Biochemist: Which surface does this nanobody cover on its target, the response regulator receiver protein from Gracilinema caldarium?

The target sequence is: MVQHGSILLVEDDLSQQEYLEMILERLDISADIAGTKKEAQYLLETSITTNSPYKLIILDILLPDGTGSELLQMIRTDPMYKEVYQPTKIIMLTALDDLKYTAGSFAQECDFYLTKPIQKEQFLSLLNFIKIV

The starting nanobody is: QVQLQESGGGLVQAGGSLRLSCAASGIISSDHFVAWYRQTPGKQRERIAIIFGDQVLGYVDSVKGRFTISRDDAKNTMYLQMNSLIPEDTAVYYCNLTKSTPDENIEFWGRGTQVTVSS

A model of the two together, with the target as the first chain:
Amino acid sequence: MVQHGSILLVEDDLSQQEYLEMILERLDISADIAGTKKEAQYLLETSITTNSPYKLIILDILLPDGTGSELLQMIRTDPMYKEVYQPTKIIMLTALDDLKYTAGSFAQECDFYLTKPIQKEQFLSLLNFIKIV
Amino acid sequence: QVQLQESGGGLVQAGGSLRLSCAASGIISSDHFVAWYRQTPGKQRERIAIIFGDQVLGYVDSVKGRFTISRDDAKNTMYLQMNSLIPEDTAVYYCNLTKSTPDENIEFWGRGTQVTVSS
């Protein structure tokens, strides 16, 4: 039986995937990883059919086939996801000036955002703050 | 034990600005989360901004681009700059300091300061 991770990481950059994965492994947290919006949608659909929702979703804003904001909107508004994922924390990752890109929909629907490059100490402290472990 | 005291509230006309300050009785360090909340009568407190170290972690949509959270740990003071105020910003504003450990979040709250925005 395949054990699903408690965290979904949606990030197309392999170096960023490995970096964040290494940090999560120090906390004994496994993550499912999607490099595209389509892969993330598949994993989210599977989480519903297996009644195995993620506790934390980390979303890069820019993806090769769309945006993390589109996934955020789906998770928070689509009747298939909205109730099940209401308790799930969502962190958005941005590579641009905070105010310009952290304003708008993802600031309203997500719980937190982090600006790249992700600082290890800040990420660990945020995970403690939200009590994911 | 940390005590927090807000100041800088008051009455302001729409379009105006206020700068809220929150003085802490103890040392604020980079391992503390600093947040501002607000509350209108009959509603739950809403976290409107949060910062950890030098990283802003979020603003609610209703204040984005208008409010700026900051901290000056050397002065044991936290700030909320509020620009382009609208009547809907009328509320009691609270500062919050949180230290997170693996087991719990240890929170300290200010007493609040009233902000009233007239049309």

Structural biologist: Numbering each chain sequentially, it covers the target's strand around F112 and Y113, the helix from Q122 to F129, and the loop residue K131. All structures and binding outcomes here are computed, not measured. Substitutions are in the binder, the residues they contact are the target's, and each mutant is compared with the best design so far, the parent sequence.

Biochemist: F33 in CDR1 rests against S125, L126 and F129, and F52 in CDR2 against Q122 and S125. Suppose we change F to M at position 33 and F to Y at 52. Would the binder be poorer?

Structural biologist: Yes, far poorer in the prediction, with no reliable pose. Methionine may cover the helix less well than a ring, or tyrosine's hydroxyl may not fit.

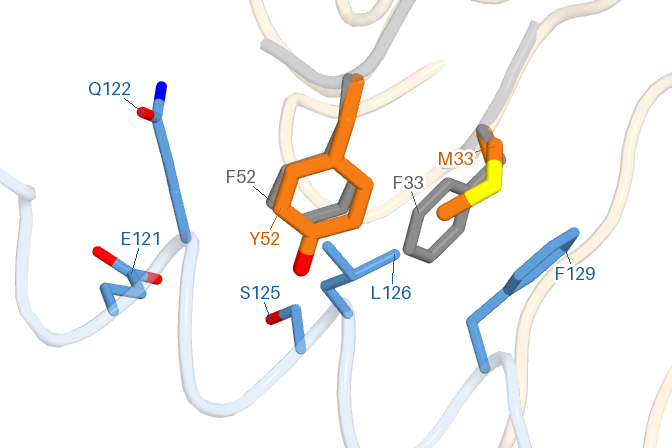
F to M at 33 and F to Y at 52, overlaid on the parent pose near target Q122, S125, L126 and F129, with old side chains gray, new ones orange and target residues blue. These views use one predicted model apiece and draw its polar contacts as dashes; the text goes by what most predictions agree on, which may be fewer bonds.

Biochemist: G58 in CDR2 only grazes Y113. Is G to H at position 58, with F to Q at 52, likely to strengthen binding?

Structural biologist: Yes, likely, and this becomes the parent sequence. Q52 hydrogen-bonds to S125, while H58 bonds to the C110 backbone and lies against C110, D111 and Y113. Binder D61 and S100 also gain hydrogen bonds. Histidine plausibly fills space glycine leaves empty, though either substitution could contribute.

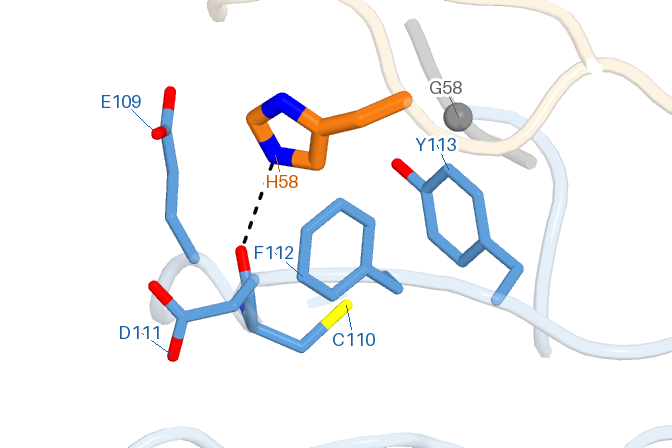
G to H at 58, beside target E109 through Y113.

Biochemist: Q55 in CDR2 hydrogen-bonds to Q122, and N105 in CDR3 to the F129 backbone. How would Q to L at position 55 and N to G at 105 change the interaction?

Structural biologist: It is predicted to weaken greatly, leaving no dependable pose. Neither replacement has a side chain that can hydrogen-bond, which may be why.

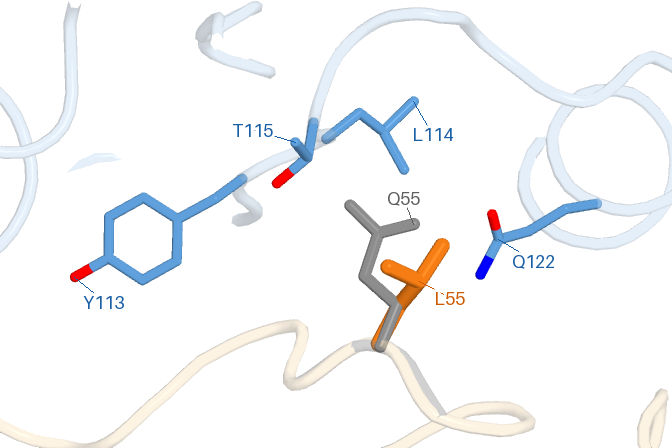
Q to L at 55, overlaid on the parent pose near target Y113, L114, T115 and Q122.

Biochemist: In CDR3, S100 bonds to the N128 and F129 backbone, and T101's backbone to K131. How would binding shift with S to A at position 100 and T to P at 101?

Structural biologist: It would probably not shift. A100 still touches N128 and F129, and P101 keeps the backbone bond. Binder D103 and N105 gain bonds to K131, while Q55 and E104 each lose one. The serine hydroxyl looks dispensable here.

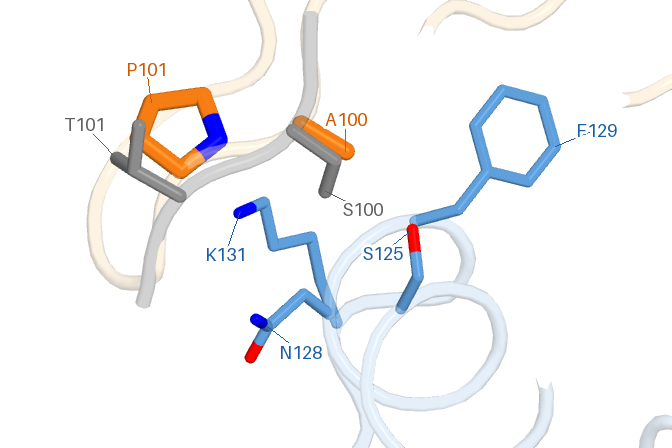
S to A at 100 and T to P at 101, near target N128, F129 and K131.

Biochemist: Q55 and S100 bond to opposite ends of the helix. State whether Q to F at position 55 with S to V at 100 is favourable.

Structural biologist: Strongly unfavourable, by prediction, and no convincing pose emerges. Both polar side chains turn hydrophobic, but since alanine is tolerated at 100, I suspect position 55 or valine's shape.

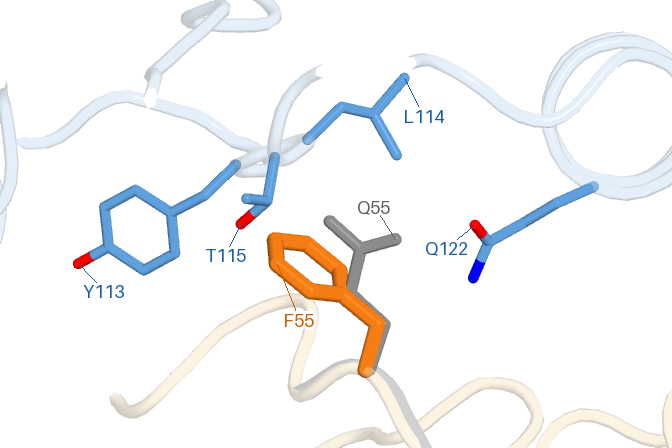
Q to F at 55, overlaid on the parent pose near target T115 and Q122.

Biochemist: S100 and N105 both hold the F129 backbone. With S to G at position 100 and N to Y at 105, would the binder be poorer?

Structural biologist: Yes, the model makes it much poorer and cannot place it reliably. Glycine may loosen the loop, and tyrosine may be too large to replace asparagine's bond.

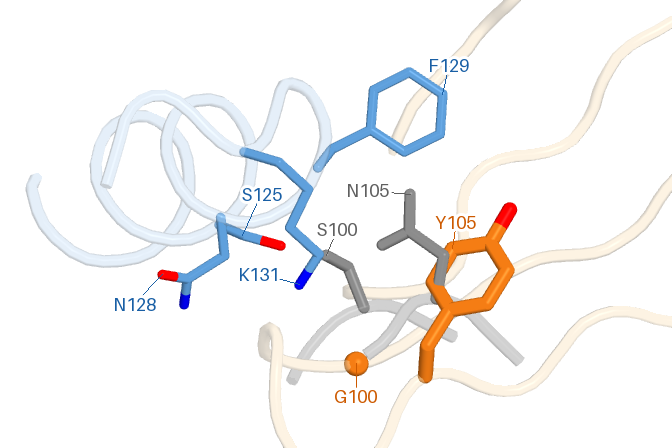
S to G at 100 and N to Y at 105, overlaid on the parent pose near target N128, F129 and K131.

Biochemist: Q55 meets Q122, and H58 covers C110, D111 and Y113. Is Q to E at position 55 with H to G at 58 likely to strengthen binding?

Structural biologist: No, it probably weakens it greatly. E55 touches Q122 without a hydrogen bond, G58 has no lasting contact, and binder D61 loses its bond to E109. Emptying position 58 is a plausible cause, though it isn't isolated.

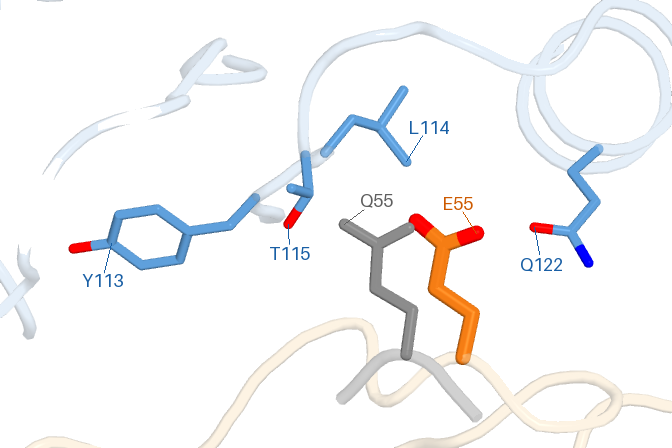
Q to E at 55, near target T115 and Q122.

Biochemist: Q52 bonds to S125, and N105 to the F129 backbone. How would Q to S at position 52 and N to R at 105 change the interaction?

Structural biologist: I expect a large weakening. S52 scarcely reaches the helix. R105 keeps the F129 bond but brings positive charge close to K131, and binder T101 and E104 lose their bonds to that residue. Repulsion may add to the lost reach.

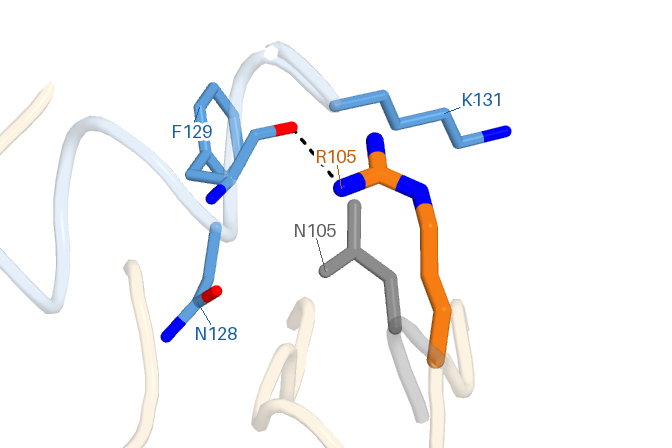
N to R at 105, near target N128, F129 and K131.

Biochemist: S100 bonds to the helix end, while D103 in CDR3 brushes K131. How would binding shift with S to D at position 100 and D to G at 103?

Structural biologist: It would likely weaken sharply, with no trustworthy pose. Aspartate may be repelled by backbone carbonyls there, and glycine may make the loop floppier.

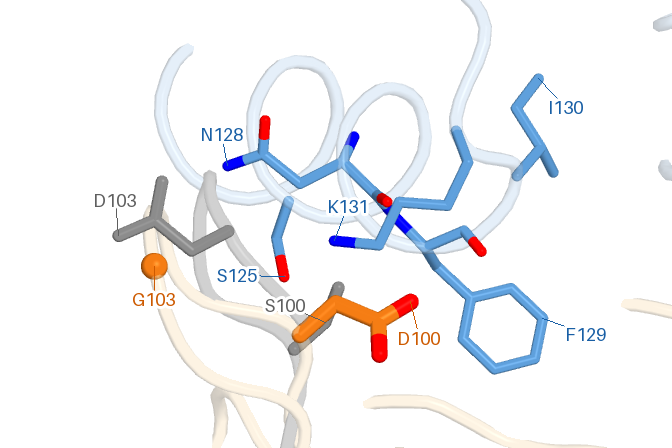
S to D at 100 and D to G at 103, overlaid on the parent pose near target N128 through K131.

Biochemist: Q52 bonds to S125, while Y59 in CDR2 has no persistent contact. State whether Q to P at position 52 with Y to H at 59 is favourable.

Structural biologist: Very unfavourable in the model, which finds no secure pose. Proline cannot make that side-chain bond and might distort CDR2.

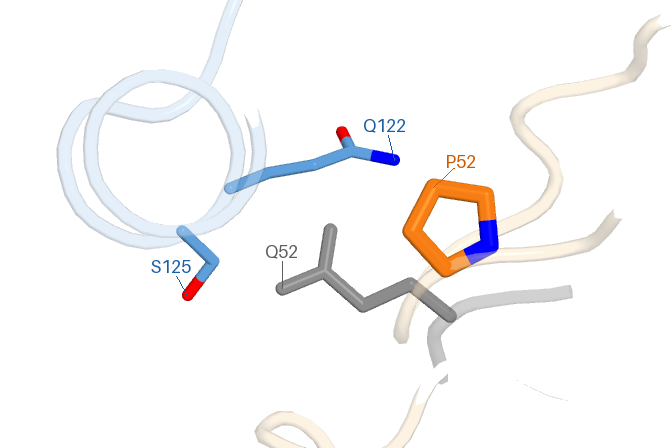
Q to P at 52, near target Q122 and S125.

Biochemist: In CDR1, D31 skims S125, and F33 covers S125, L126 and F129. Suppose we change D to P at position 31 and F to Y at 33. Would the binder be poorer?

Structural biologist: Yes, far poorer as computed, and its placement is uncertain. A hydroxyl may suit that hydrophobic patch badly, or proline may bend the loop.

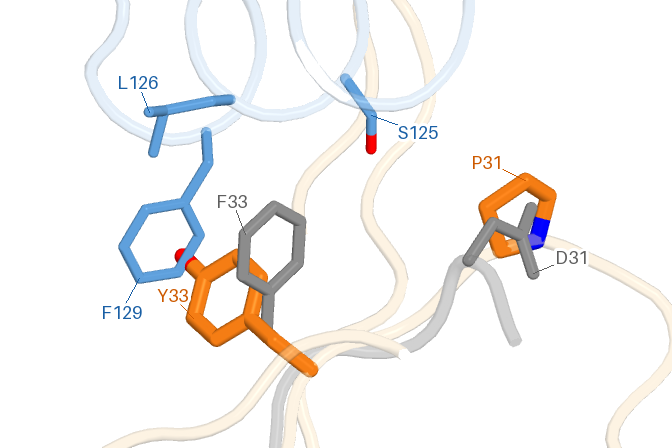
D to P at 31 and F to Y at 33, overlaid on the parent pose near target S125, L126 and F129.

Biochemist: H58 bonds to the C110 backbone, and E104 in CDR3 bonds through its backbone to K131. Is H to N at position 58 with E to D at 104 likely to strengthen binding?

Structural biologist: No, probably neutral, so the parent sequence stays. N58 bonds to the D111 backbone instead and still touches Y113, while D104 keeps the K131 bond. Both seem able to do the old jobs.

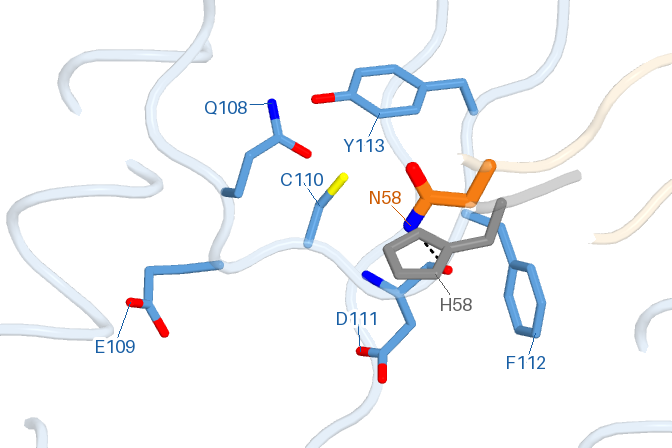
H to N at 58, near target C110, D111 and Y113.

Biochemist: F33 and S100 both touch F129. How would F to V at position 33 and S to W at 100 change the interaction?

Structural biologist: It is predicted to weaken severely, with no credible pose. Valine could leave a gap over the helix, and tryptophan could crowd its end.

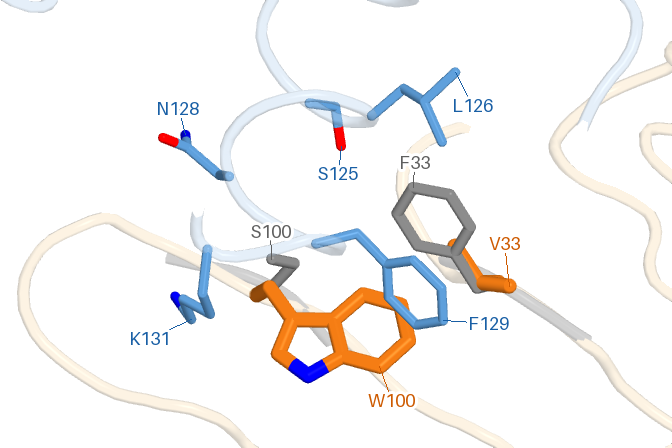
F to V at 33 and S to W at 100, overlaid on the parent pose near target L126, N128 and F129.

Biochemist: Q55 bonds to Q122, and its neighbour V56 lightly touches Y113. How would binding shift with Q to W at position 55 and V to W at 56?

Structural biologist: It would likely weaken greatly, and no pose is convincing. Two bulky rings may not fit. Every hydrophobic replacement at 55 so far fares badly, although never alone.

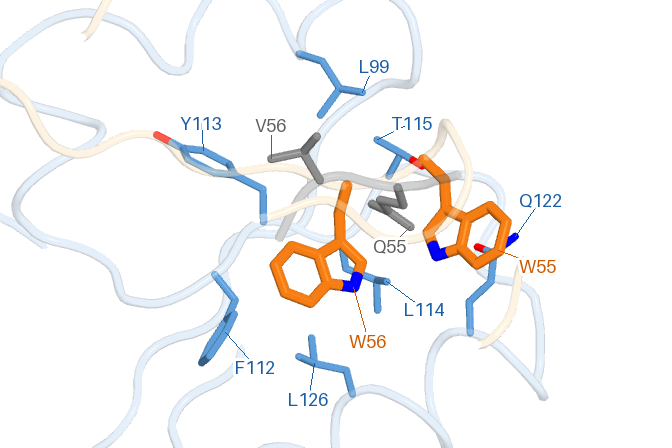
Q to W at 55 and V to W at 56, near target Y113, T115 and Q122.

Biochemist: I50 in CDR2 sits against F112 and F129, and P102 in CDR3 grazes N128 and K131. State whether I to V at position 50 with P to L at 102 is favourable.

Structural biologist: Strongly unfavourable, by prediction, with no reliable placement. Valine may fall short of the two rings, or losing proline may reshape CDR3.

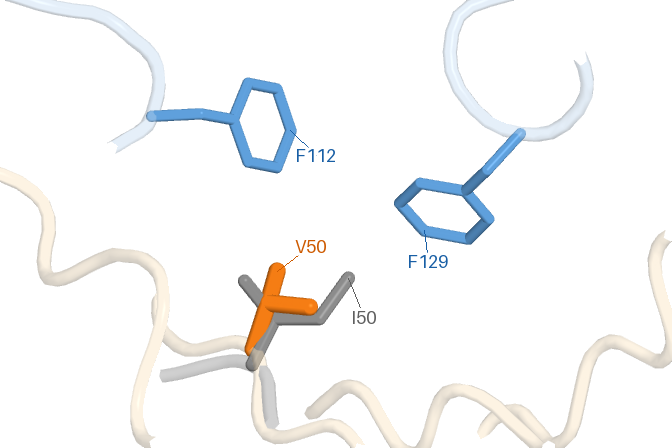
I to V at 50, near target F112 and F129.

Biochemist: F33 spans S125, L126 and F129, while P102 is at the fringe. With F to L at position 33 and P to S at 102, would the binder be poorer?

Structural biologist: Yes, it is modelled as poorer. L33 retains only F129, S102 stays marginal, and binder S100 loses its F129 bond. Leucine seems to cover too little of the helix.

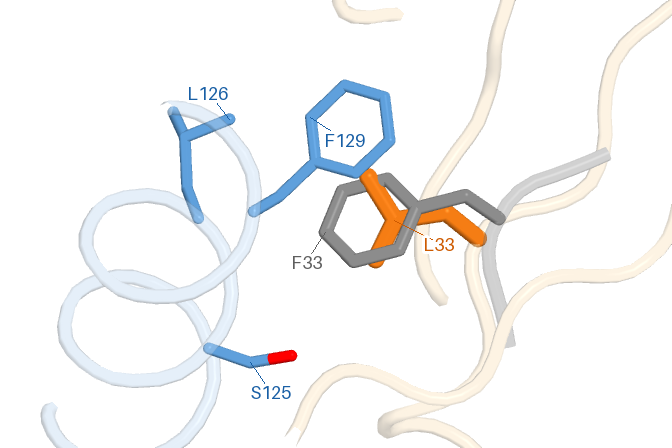
F to L at 33, near target S125, L126 and F129.

Biochemist: I50 touches F112 and F129, and S100 bonds to the helix end. Is I to L at position 50 with S to T at 100 likely to strengthen binding?

Structural biologist: No, probably neutral, and neither is kept. L50 reaches both rings, presumably because it matches isoleucine's size. T100 makes only glancing contacts and binder L57 loses F112, at no apparent cost.

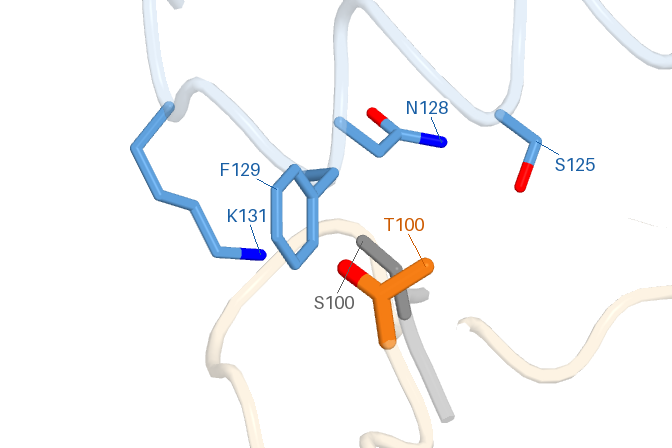
S to T at 100, near target S125, N128, F129 and K131.

Biochemist: Q52 bonds to S125, and Q55 to Q122. How would Q to F at position 52 and Q to E at 55 change the interaction?

Structural biologist: It is predicted to strengthen, making this the parent sequence. F52 again lies against Q122 and S125. E55 forms a salt bridge with the target's K100 and bonds to Q122 and the T115 backbone. Binder V56 gains contacts with target K100 and Y101, and H58 bonds to E109. The charge pairing may help, but E55 fares badly alongside Q52 and G58, so it probably depends on its neighbours.

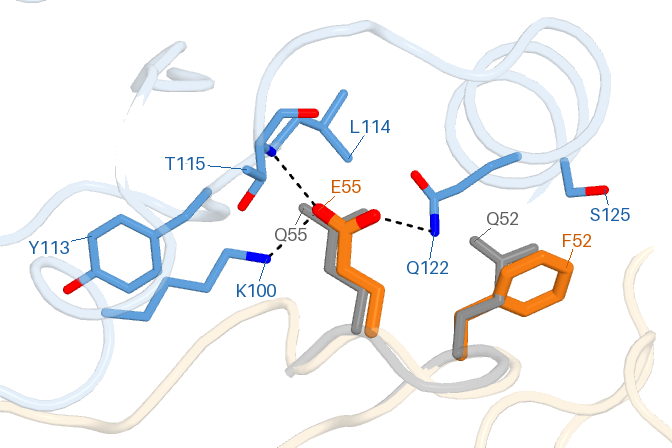
Q to F at 52 and Q to E at 55, near target K100, T115, Q122 and S125.

Biochemist: Which design is best overall?

Structural biologist: That last mutant, which differs from the start only by E55 and H58. It is predicted to bind far better than the start, with moderate confidence in the interface.

Its sequence is: QVQLQESGGGLVQAGGSLRLSCAASGIISSDHFVAWYRQTPGKQRERIAIIFGDEVLHYVDSVKGRFTISRDDAKNTMYLQMNSLIPEDTAVYYCNLTKSTPDENIEFWGRGTQVTVSS

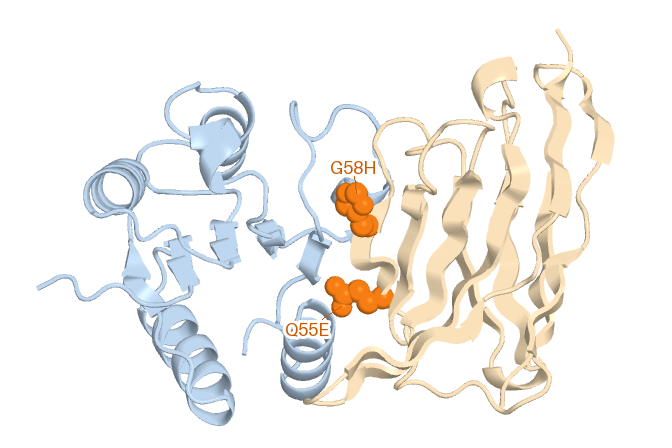
The final complex, with the target pale blue, the binder pale orange and side chains differing from the start as orange spheres.

Biochemist: What does this target want from a binder?

Structural biologist: Substitutions come in pairs, so single-position lessons are inferences. The predictions favor hydrophobic cover for the target's F112, L126 and F129, from binder F33 and isoleucine or leucine at 50, with F52 on the helix and L57 pairing with the Y113 backbone. They favor histidine or asparagine at 58 to bond to the target's backbone, and, alongside F52 and H58, glutamate at 55 facing the target's K100. In CDR3 they favor N105, backbone bonds to K131, and serine, alanine or threonine at 100.

They disfavor replacing F33, shrinking 50, proline or serine at 52, hydrophobic residues at 55, glycine at 58, bulk or negative charge at 100, and positive charge beside the target's K131.